Researcher: Which surface does the antibody cover on this target, a HicA family toxin from Parapedobacter?

Target: MLANTQHSLEKLESLLRDLGYRVRYEKGNFKTGACVLQNNKVVVVNRFSNLEVKIGALLGILRDMPLDGAGLDEKQRQFLRSIKQTKLAI

Starting heavy (HC) and light (LC) variable domains: VH: QVHLVQSGAEVKEPGSSVTVSCKASGGIFFRYNFSWVRQAPGQGLEWMGGIFRIIEKATSAQRFQGRVTFTADESTTTVYMDLSSLRSDDTAVYYCAREGVKFYFLGGFSYSDKDYSWGQGTLVTVSS VL: EIVMTQSPATLSLSSGERATLSCRASRSVGNYLAWYQQKPGQAPRLLIYDGDKRATGFSARFAGSGSGTEFTLTISSLQSEDSAIYYCQQTYPSSPYTFGQGTKVEIK

The two are predicted to dock like this:
Amino acid sequence: MLANTQHSLEKLESLLRDLGYRVRYEKGNFKTGACVLQNNKVVVVNRFSNLEVKIGALLGILRDMPLDGAGLDEKQRQFLRSIKQTKLAI
Amino acid sequence: QVHLVQSGAEVKEPGSSVTVSCKASGGIFFRYNFSWVRQAPGQGLEWMGGIFRIIEKATSAQRFQGRVTFTADESTTTVYMDLSSLRSDDTAVYYCAREGVKFYFLGGFSYSDKDYSWGQGTLVTVSS
Amino acid sequence: EIVMTQSPATLSLSSGERATLSCRASRSVGNYLAWYQQKPGQAPRLLIYDGDKRATGFSARFAGSGSGTEFTLTISSLQSEDSAIYYCQQTYPSSPYTFGQGTKVEIK
């Protein structure tokens, strides 16, 4: 899967941005999540989470969102497919 | 429980402006949407617009475009409504209201009726 | 914008009767529908959220139902303290919010 590195986190953030999401980092007592509100898409990352938790949360968001892949290049589409297939790897 | 406390009643001249403040206590400020709703005497509720902190955007109902501005001060957990070019039919009680942001897909906040609050209302009277 | 239409405008019933209030949206709002109770001189009070979830402090006599474009608030045994104006509000994520015009419930 993805390594627990800053580079992996940046790849996930880049994929989310190319899917039209703003990525915000915020402090507080909440779990990282995504929302659509007033025609705006945002992911809010809990800044207090460690790197592994951040990566896991963004992977979960990407696995569960309905996606069409429009605006992604082929590398990003392959990356998104691998993310969605991780639920099948036991 | 969260309280929304609004500024006091105002009497204004036609053509002037008013600012109504709404201070929120409790909770994480950025996770809430704040709405402004007015009610003219004997009339129903009218949504004026609001500030959607998590997307950093304000939206107004079309009938108020060009006359209303919504702002927020994170450091004091206060939201503001500025209404300009007042006229007598702007006489109303102005409410602020708070609702929790719903998250989709993964994570987010606990969400229940406890994430809804209304201020006590601010009477703005525009003399004729 | 999404227009919310409530009916009837006034509902006048005897104590103990079943009240049925209707709210129709001009297009689907999913379950993004709230009901508010407002008594004279008070701010509106959240009664139902997400179409069918009752807020803390309201009796099980109050029930919300529906989704999409048609919503109903039912008060199964009307009490004198239920006399109020009831508003529906849609909060569909991609649209400005709107209220219905209200239904006044009164006891004969």

Modeller: It covers several strands, their adjoining loops and part of a helix, mainly through HC loops. Numbering is sequential along each chain. All structures and outcomes here are computed, not measured.

Researcher: Is the interaction likely to be reinforced by Y to F at HC position 104?

Modeller: No, it is likely left as is, so the starting design stays. Both residues pair their backbone with target A34 and lie against C35, and phenylalanine adds contact with A34 and V36. The hydroxyl seems dispensable.

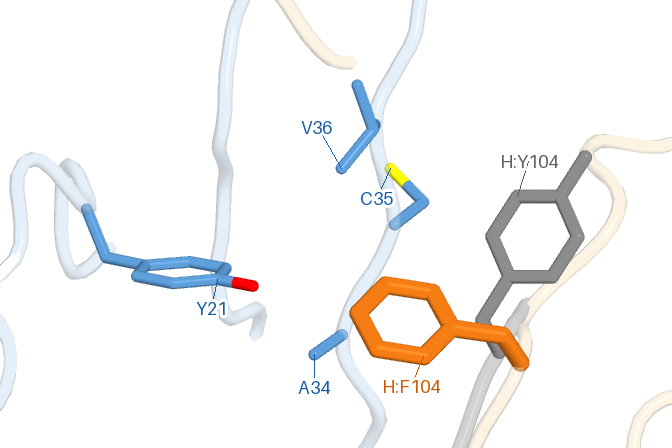
HC Y to F at position 104 near target A34, C35 and V36, with the old side chain gray, the new orange and the target blue. Each close-up shows one of several predicted models, with close polar atoms joined by dashes; the text follows the consensus of the predictions, so the two can differ.

Researcher: With I to Q at HC position 55, P to E at LC 93 and S to N at LC 95, is binding less or more avid?

Modeller: Less avid, by prediction, and the mutant cannot be placed reliably. HC I55 originally rests on target L37, N40 and V42, while both LC residues hydrogen-bond to Q38. Polar glutamine may suit that largely greasy patch poorly, but the mutations are not separated.

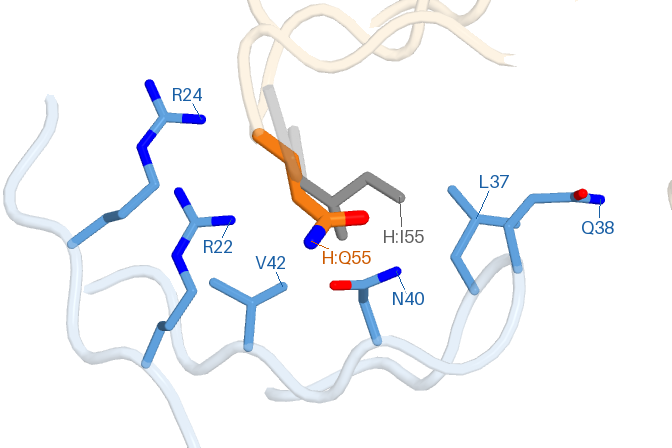
HC I to Q at position 55, overlaid on the earlier pose, near target L37, N40 and V42.

Researcher: Describe binding with F to Y at HC position 52, S to G at LC 95 and P to I at LC 96.

Modeller: It is predicted to be about the same, so nothing is kept. HC Y52 retains contact with target L37 and Q38 and adds a hydrogen bond to Q38. LC G95 keeps its backbone bond, and LC 96 still only grazes Q38. Losing HC I55's bond to target R22 may offset the gain.

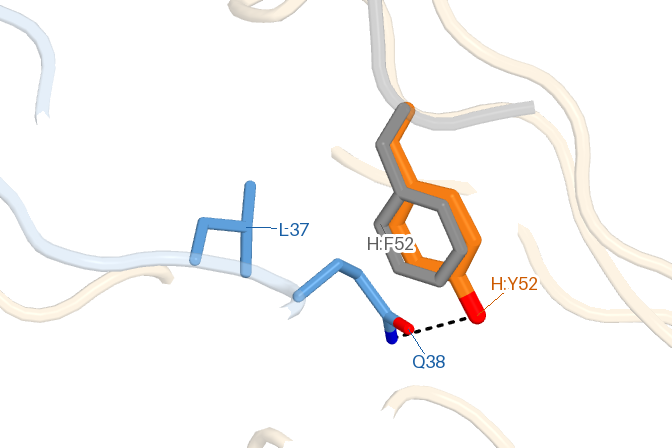
HC F to Y at position 52 beside target L37 and Q38.

Researcher: Is complex formation favoured by I to Q at HC position 54, I to Y at HC 55 and L to I at HC 106?

Modeller: It is predicted to be disfavoured, with no dependable pose. The original isoleucines cover target L37, V42 and V44, and HC L106 meets helix residues G60 and I61. Added polarity or altered shape could spoil either fit.

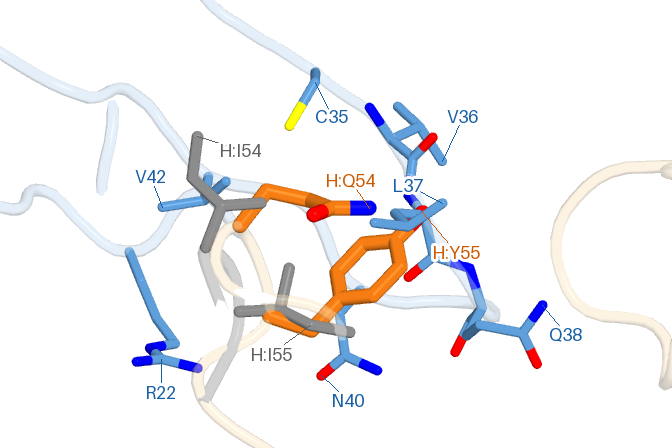
HC I to Q at position 54 and I to Y at 55, overlaid on the earlier pose, near target C35, L37 and V42.

Researcher: Are F to Y at HC position 30, I to F at HC 55 and S to H at LC 95 likely to reinforce the interaction?

Modeller: No, they likely undermine it, and the placement is uncertain. HC F30 originally contacts target E26 and F30, and LC S95 bonds to Q38. Phenylalanine keeps HC 55 hydrophobic, so shape may matter there too, though its partners could be responsible.

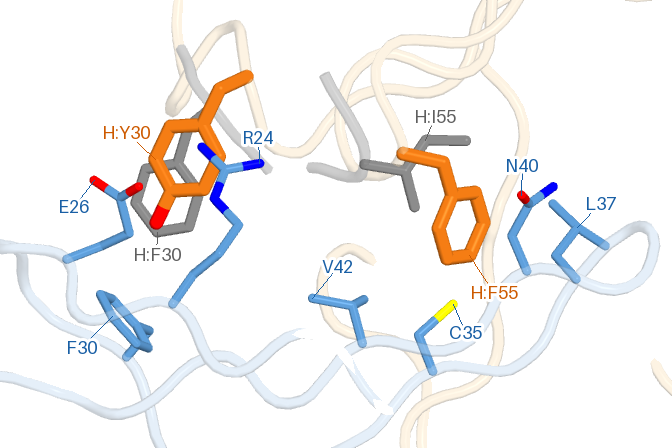
HC F to Y at position 30 and I to F at 55, near target E26, F30, L37 and V42.

Researcher: Do F to Y at HC position 105, L to A at HC 106 and P to N at LC 93 give less or more avid binding?

Modeller: More avid, as modelled, making this the best design so far. The pose shifts. HC 105 leaves target A34 and D64 to P66 for K31, T32 and G33. HC A106 keeps G60 but releases I61, and LC 93 loses its backbone bond to Q38. HC I28 and R31 now reach target F30. The reseating may explain the gain, but no single mutation can be credited.

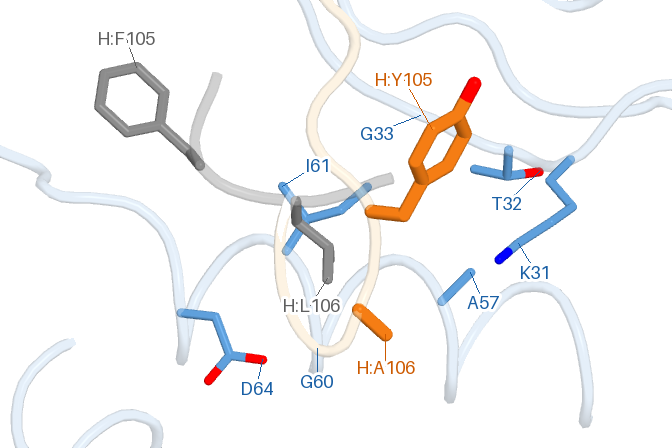
HC F to Y at position 105 and L to A at 106, with the old binder overlaid on the new pose, near target K31, T32, G33 and G60.

Researcher: How does S to L at LC position 95 compare with the best design so far?

Modeller: It is predicted to bind more tightly and is carried forward. In the shifted pose, serine has no lasting contact, whereas leucine rests against target Q38, as HC I55 now does. LC S94 loses a hydrogen bond to Q38, so covering that glutamine with nonpolar groups seems worth the trade.

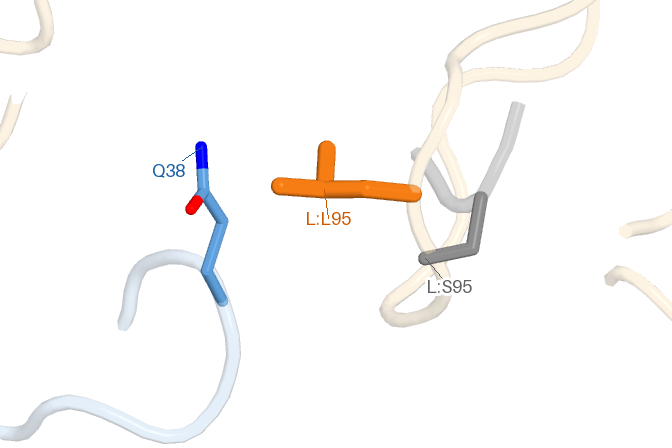
LC S to L at position 95 beside target Q38.

Researcher: Is complex formation favoured by F to V at HC position 103, A to S at HC 106 and G to S at HC 108?

Modeller: It is predicted to be strongly disfavoured. HC V103 keeps target G33 but trades C35 for A34, HC S106 leaves G60, and HC 108 makes no stable contact either way. HC F52 and I55 also slip off Q38. Poorer nonpolar coverage is a plausible cause.

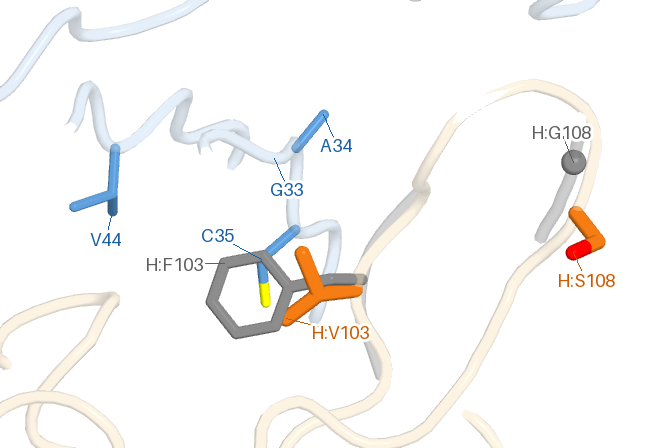
HC F to V at position 103 and G to S at 108, near target G33, A34 and C35.

Researcher: Are I to M at HC position 28, F to L at HC 30 and V to I at HC 101 likely to reinforce the interaction?

Modeller: No, they likely undermine it. HC M28 only skims target N29 and F30, where isoleucine sits snugly. HC L30 keeps E26 but loses F30 and V44, while HC 101 still meets C35. Weaker packing around target F30 probably outweighs a salt bridge gained between HC E56 and target R24.

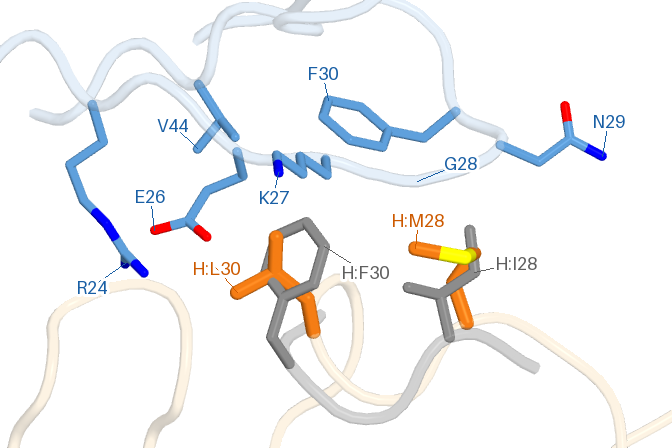
HC I to M at position 28 and F to L at 30, near target E26, N29, F30 and V44.

Researcher: With I to S at HC position 54, A to I at HC 106 and L to Y at LC 95, is binding less or more avid?

Modeller: Far less avid, by prediction, and no pose is trustworthy. The original residues contact target V44, G60 and Q38 respectively. Serine offers little nonpolar surface, while the larger replacements might crowd their sites.

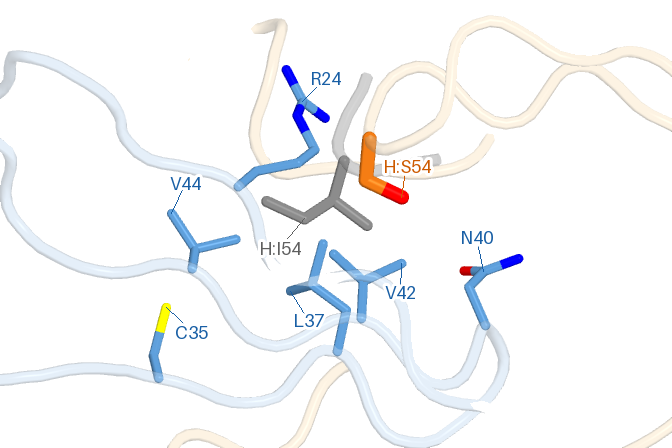
HC I to S at position 54 near target R24, V42 and V44.

Researcher: Describe binding with T to R at HC position 59, K to D at HC 102 and A to W at HC 106.

Modeller: It is predicted to be much weaker. HC 59 and 102 remain peripheral. HC W106 exchanges target G60 for Y21, A34, I61, M65 and P66, but HC Y105 loses T32 and G33. The bulky ring may displace its neighbour, and the charge changes could also contribute.

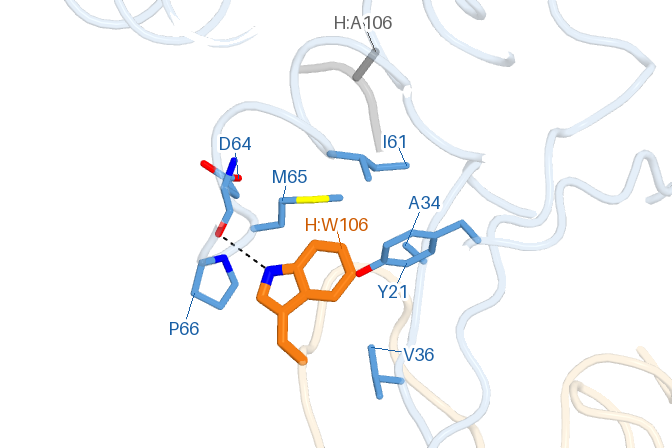
HC A to W at position 106, with the old binder overlaid on the new pose, near target Y21, I61, M65 and P66.

Researcher: Is complex formation favoured by R to M at HC position 31, F to T at HC 52 and Y to G at HC 104?

Modeller: It is heavily disfavoured in the prediction. HC 31 loosens from target F30, and HC 52 from L37 and Q38. HC G104 keeps the backbone bond to A34 but loses packing against A34 and M65. Removing two aromatic rings probably leaves too little surface buried.

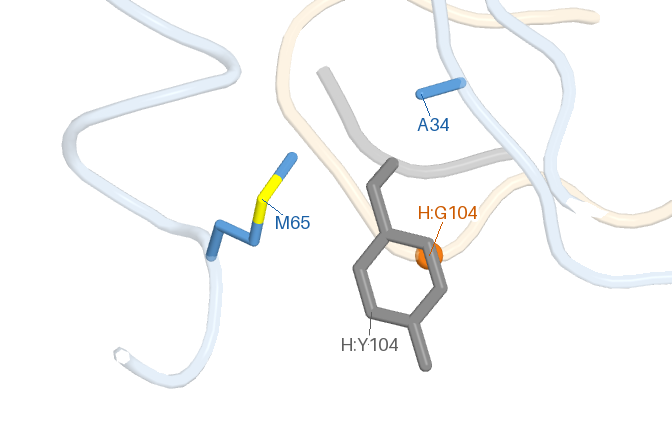
HC Y to G at position 104 near target A34 and M65.

Researcher: Is G to L at HC position 107 likely to reinforce the interaction?

Modeller: No, it likely undermines it. Glycine's backbone hydrogen-bonds to target D64, whereas leucine merely brushes that residue. Glycine's small size or flexibility probably permits the close approach.

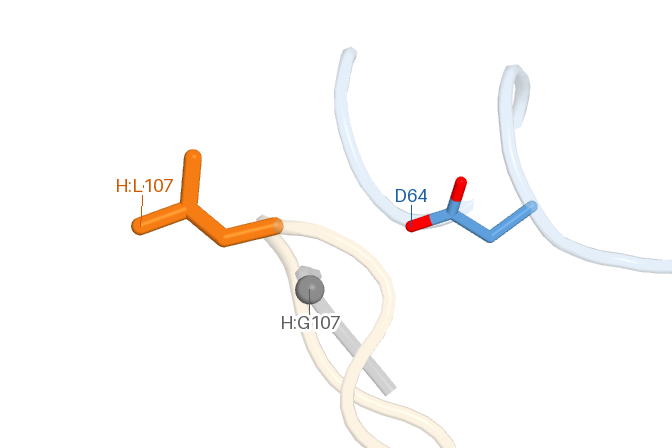
HC G to L at position 107 beside target D64.

Researcher: Do F to M at HC position 103, D to P at HC 113 and Y to W at LC 97 give less or more avid binding?

Modeller: More avid, as computed, so this becomes the best design so far. Flexible HC M103 adds target A34 to its G33 and C35 contacts. LC 97 loses its hydrogen bond to Q38, and HC 113 has no settled contact before or after. Methionine may fit better, or proline may stiffen the loop, but neither is isolated.

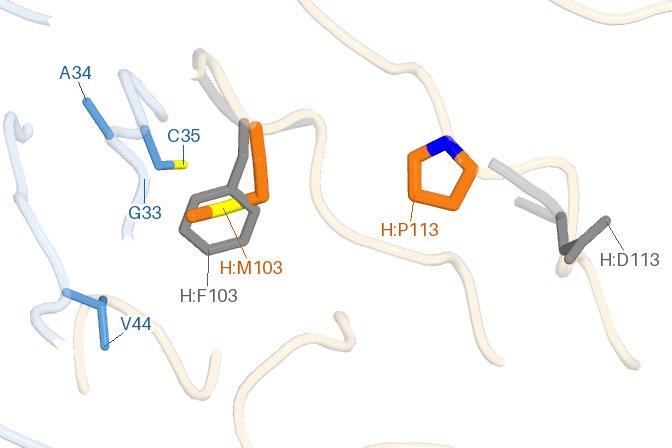
HC F to M at position 103 and D to P at 113, with target G33, A34 and C35.

Researcher: How does K to R at HC position 102 compare?

Modeller: It is predicted to bind more weakly. Both cations hardly reach target A34 and C35, so direct contacts do not explain it. Among scattered changes elsewhere, HC F52 loses Q38 and HC Y104 loses packing against A34.

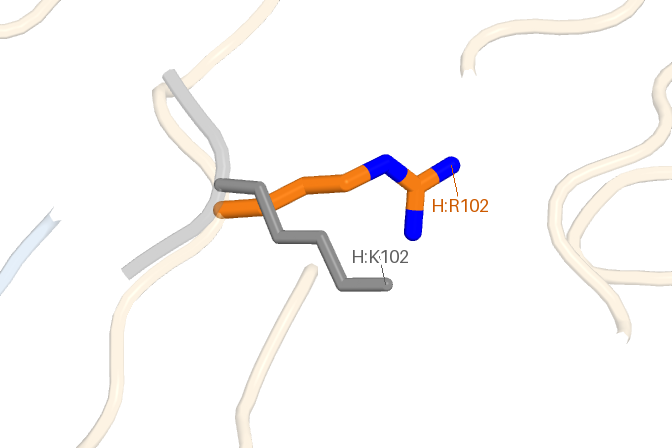
HC K to R at position 102, with no target residue close enough to draw.

Researcher: Is complex formation favoured by R to L at HC position 31, K to R at HC 102 and Y to W at HC 104?

Modeller: It is predicted to be about unchanged, so nothing is kept. HC L31 settles against target F30, and HC 102 stays marginal. HC W104 retains A34 and M65, adds Y21, C35, V36 and I61, and bonds to the I61 backbone. These gains may just cancel the arginine's cost.

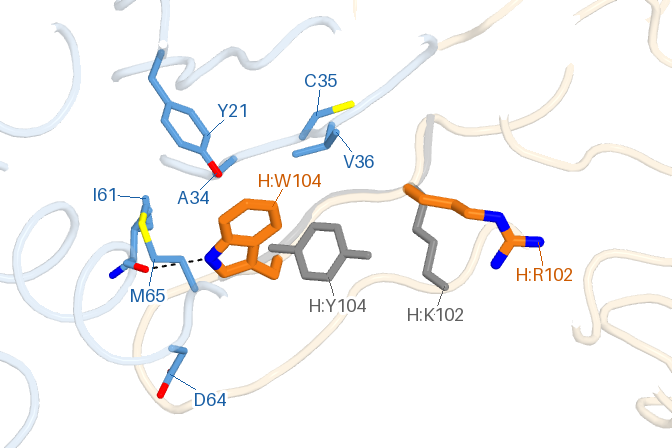
HC Y to W at position 104 and K to R at 102, with target Y21, A34, I61 and M65.

Researcher: Which design is best overall?

Modeller: The one with HC M103, Y105, A106 and P113 and LC N93, L95 and W97. It is predicted to bind far better than the start, with moderate confidence in its interface.

Final sequences: VH: QVHLVQSGAEVKEPGSSVTVSCKASGGIFFRYNFSWVRQAPGQGLEWMGGIFRIIEKATSAQRFQGRVTFTADESTTTVYMDLSSLRSDDTAVYYCAREGVKMYYAGGFSYSPKDYSWGQGTLVTVSS VL: EIVMTQSPATLSLSSGERATLSCRASRSVGNYLAWYQQKPGQAPRLLIYDGDKRATGFSARFAGSGSGTEFTLTISSLQSEDSAIYYCQQTYNSLPWTFGQGTKVEIK

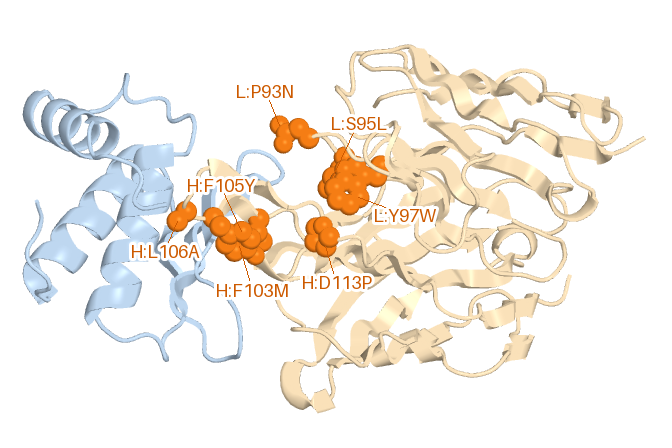
The final complex, with the target pale blue, the binder pale orange and the changed side chains as orange spheres.

Researcher: What does this target want from a binder?

Modeller: The predictions favor nonpolar coverage anchored by backbone hydrogen bonds. HC F30, F52, I54 and I55 cover target F30, L37 and V44, while HC E56 pairs with R22. Along target K31 to C35, the preferred combination is HC M103, an aromatic at 104 and Y105, followed by small A106 and G107 against the helix. Around target Q38, LC L95 supplies packing and LC N93 hydrogen bonds.

They argue against leucine at HC 107 and arginine alone at HC 102. More tentatively, since the mutations come in groups, they discourage replacing the HC isoleucines at 54 and 55, removing the rings at HC 30, 52 and 104, or enlarging HC A106.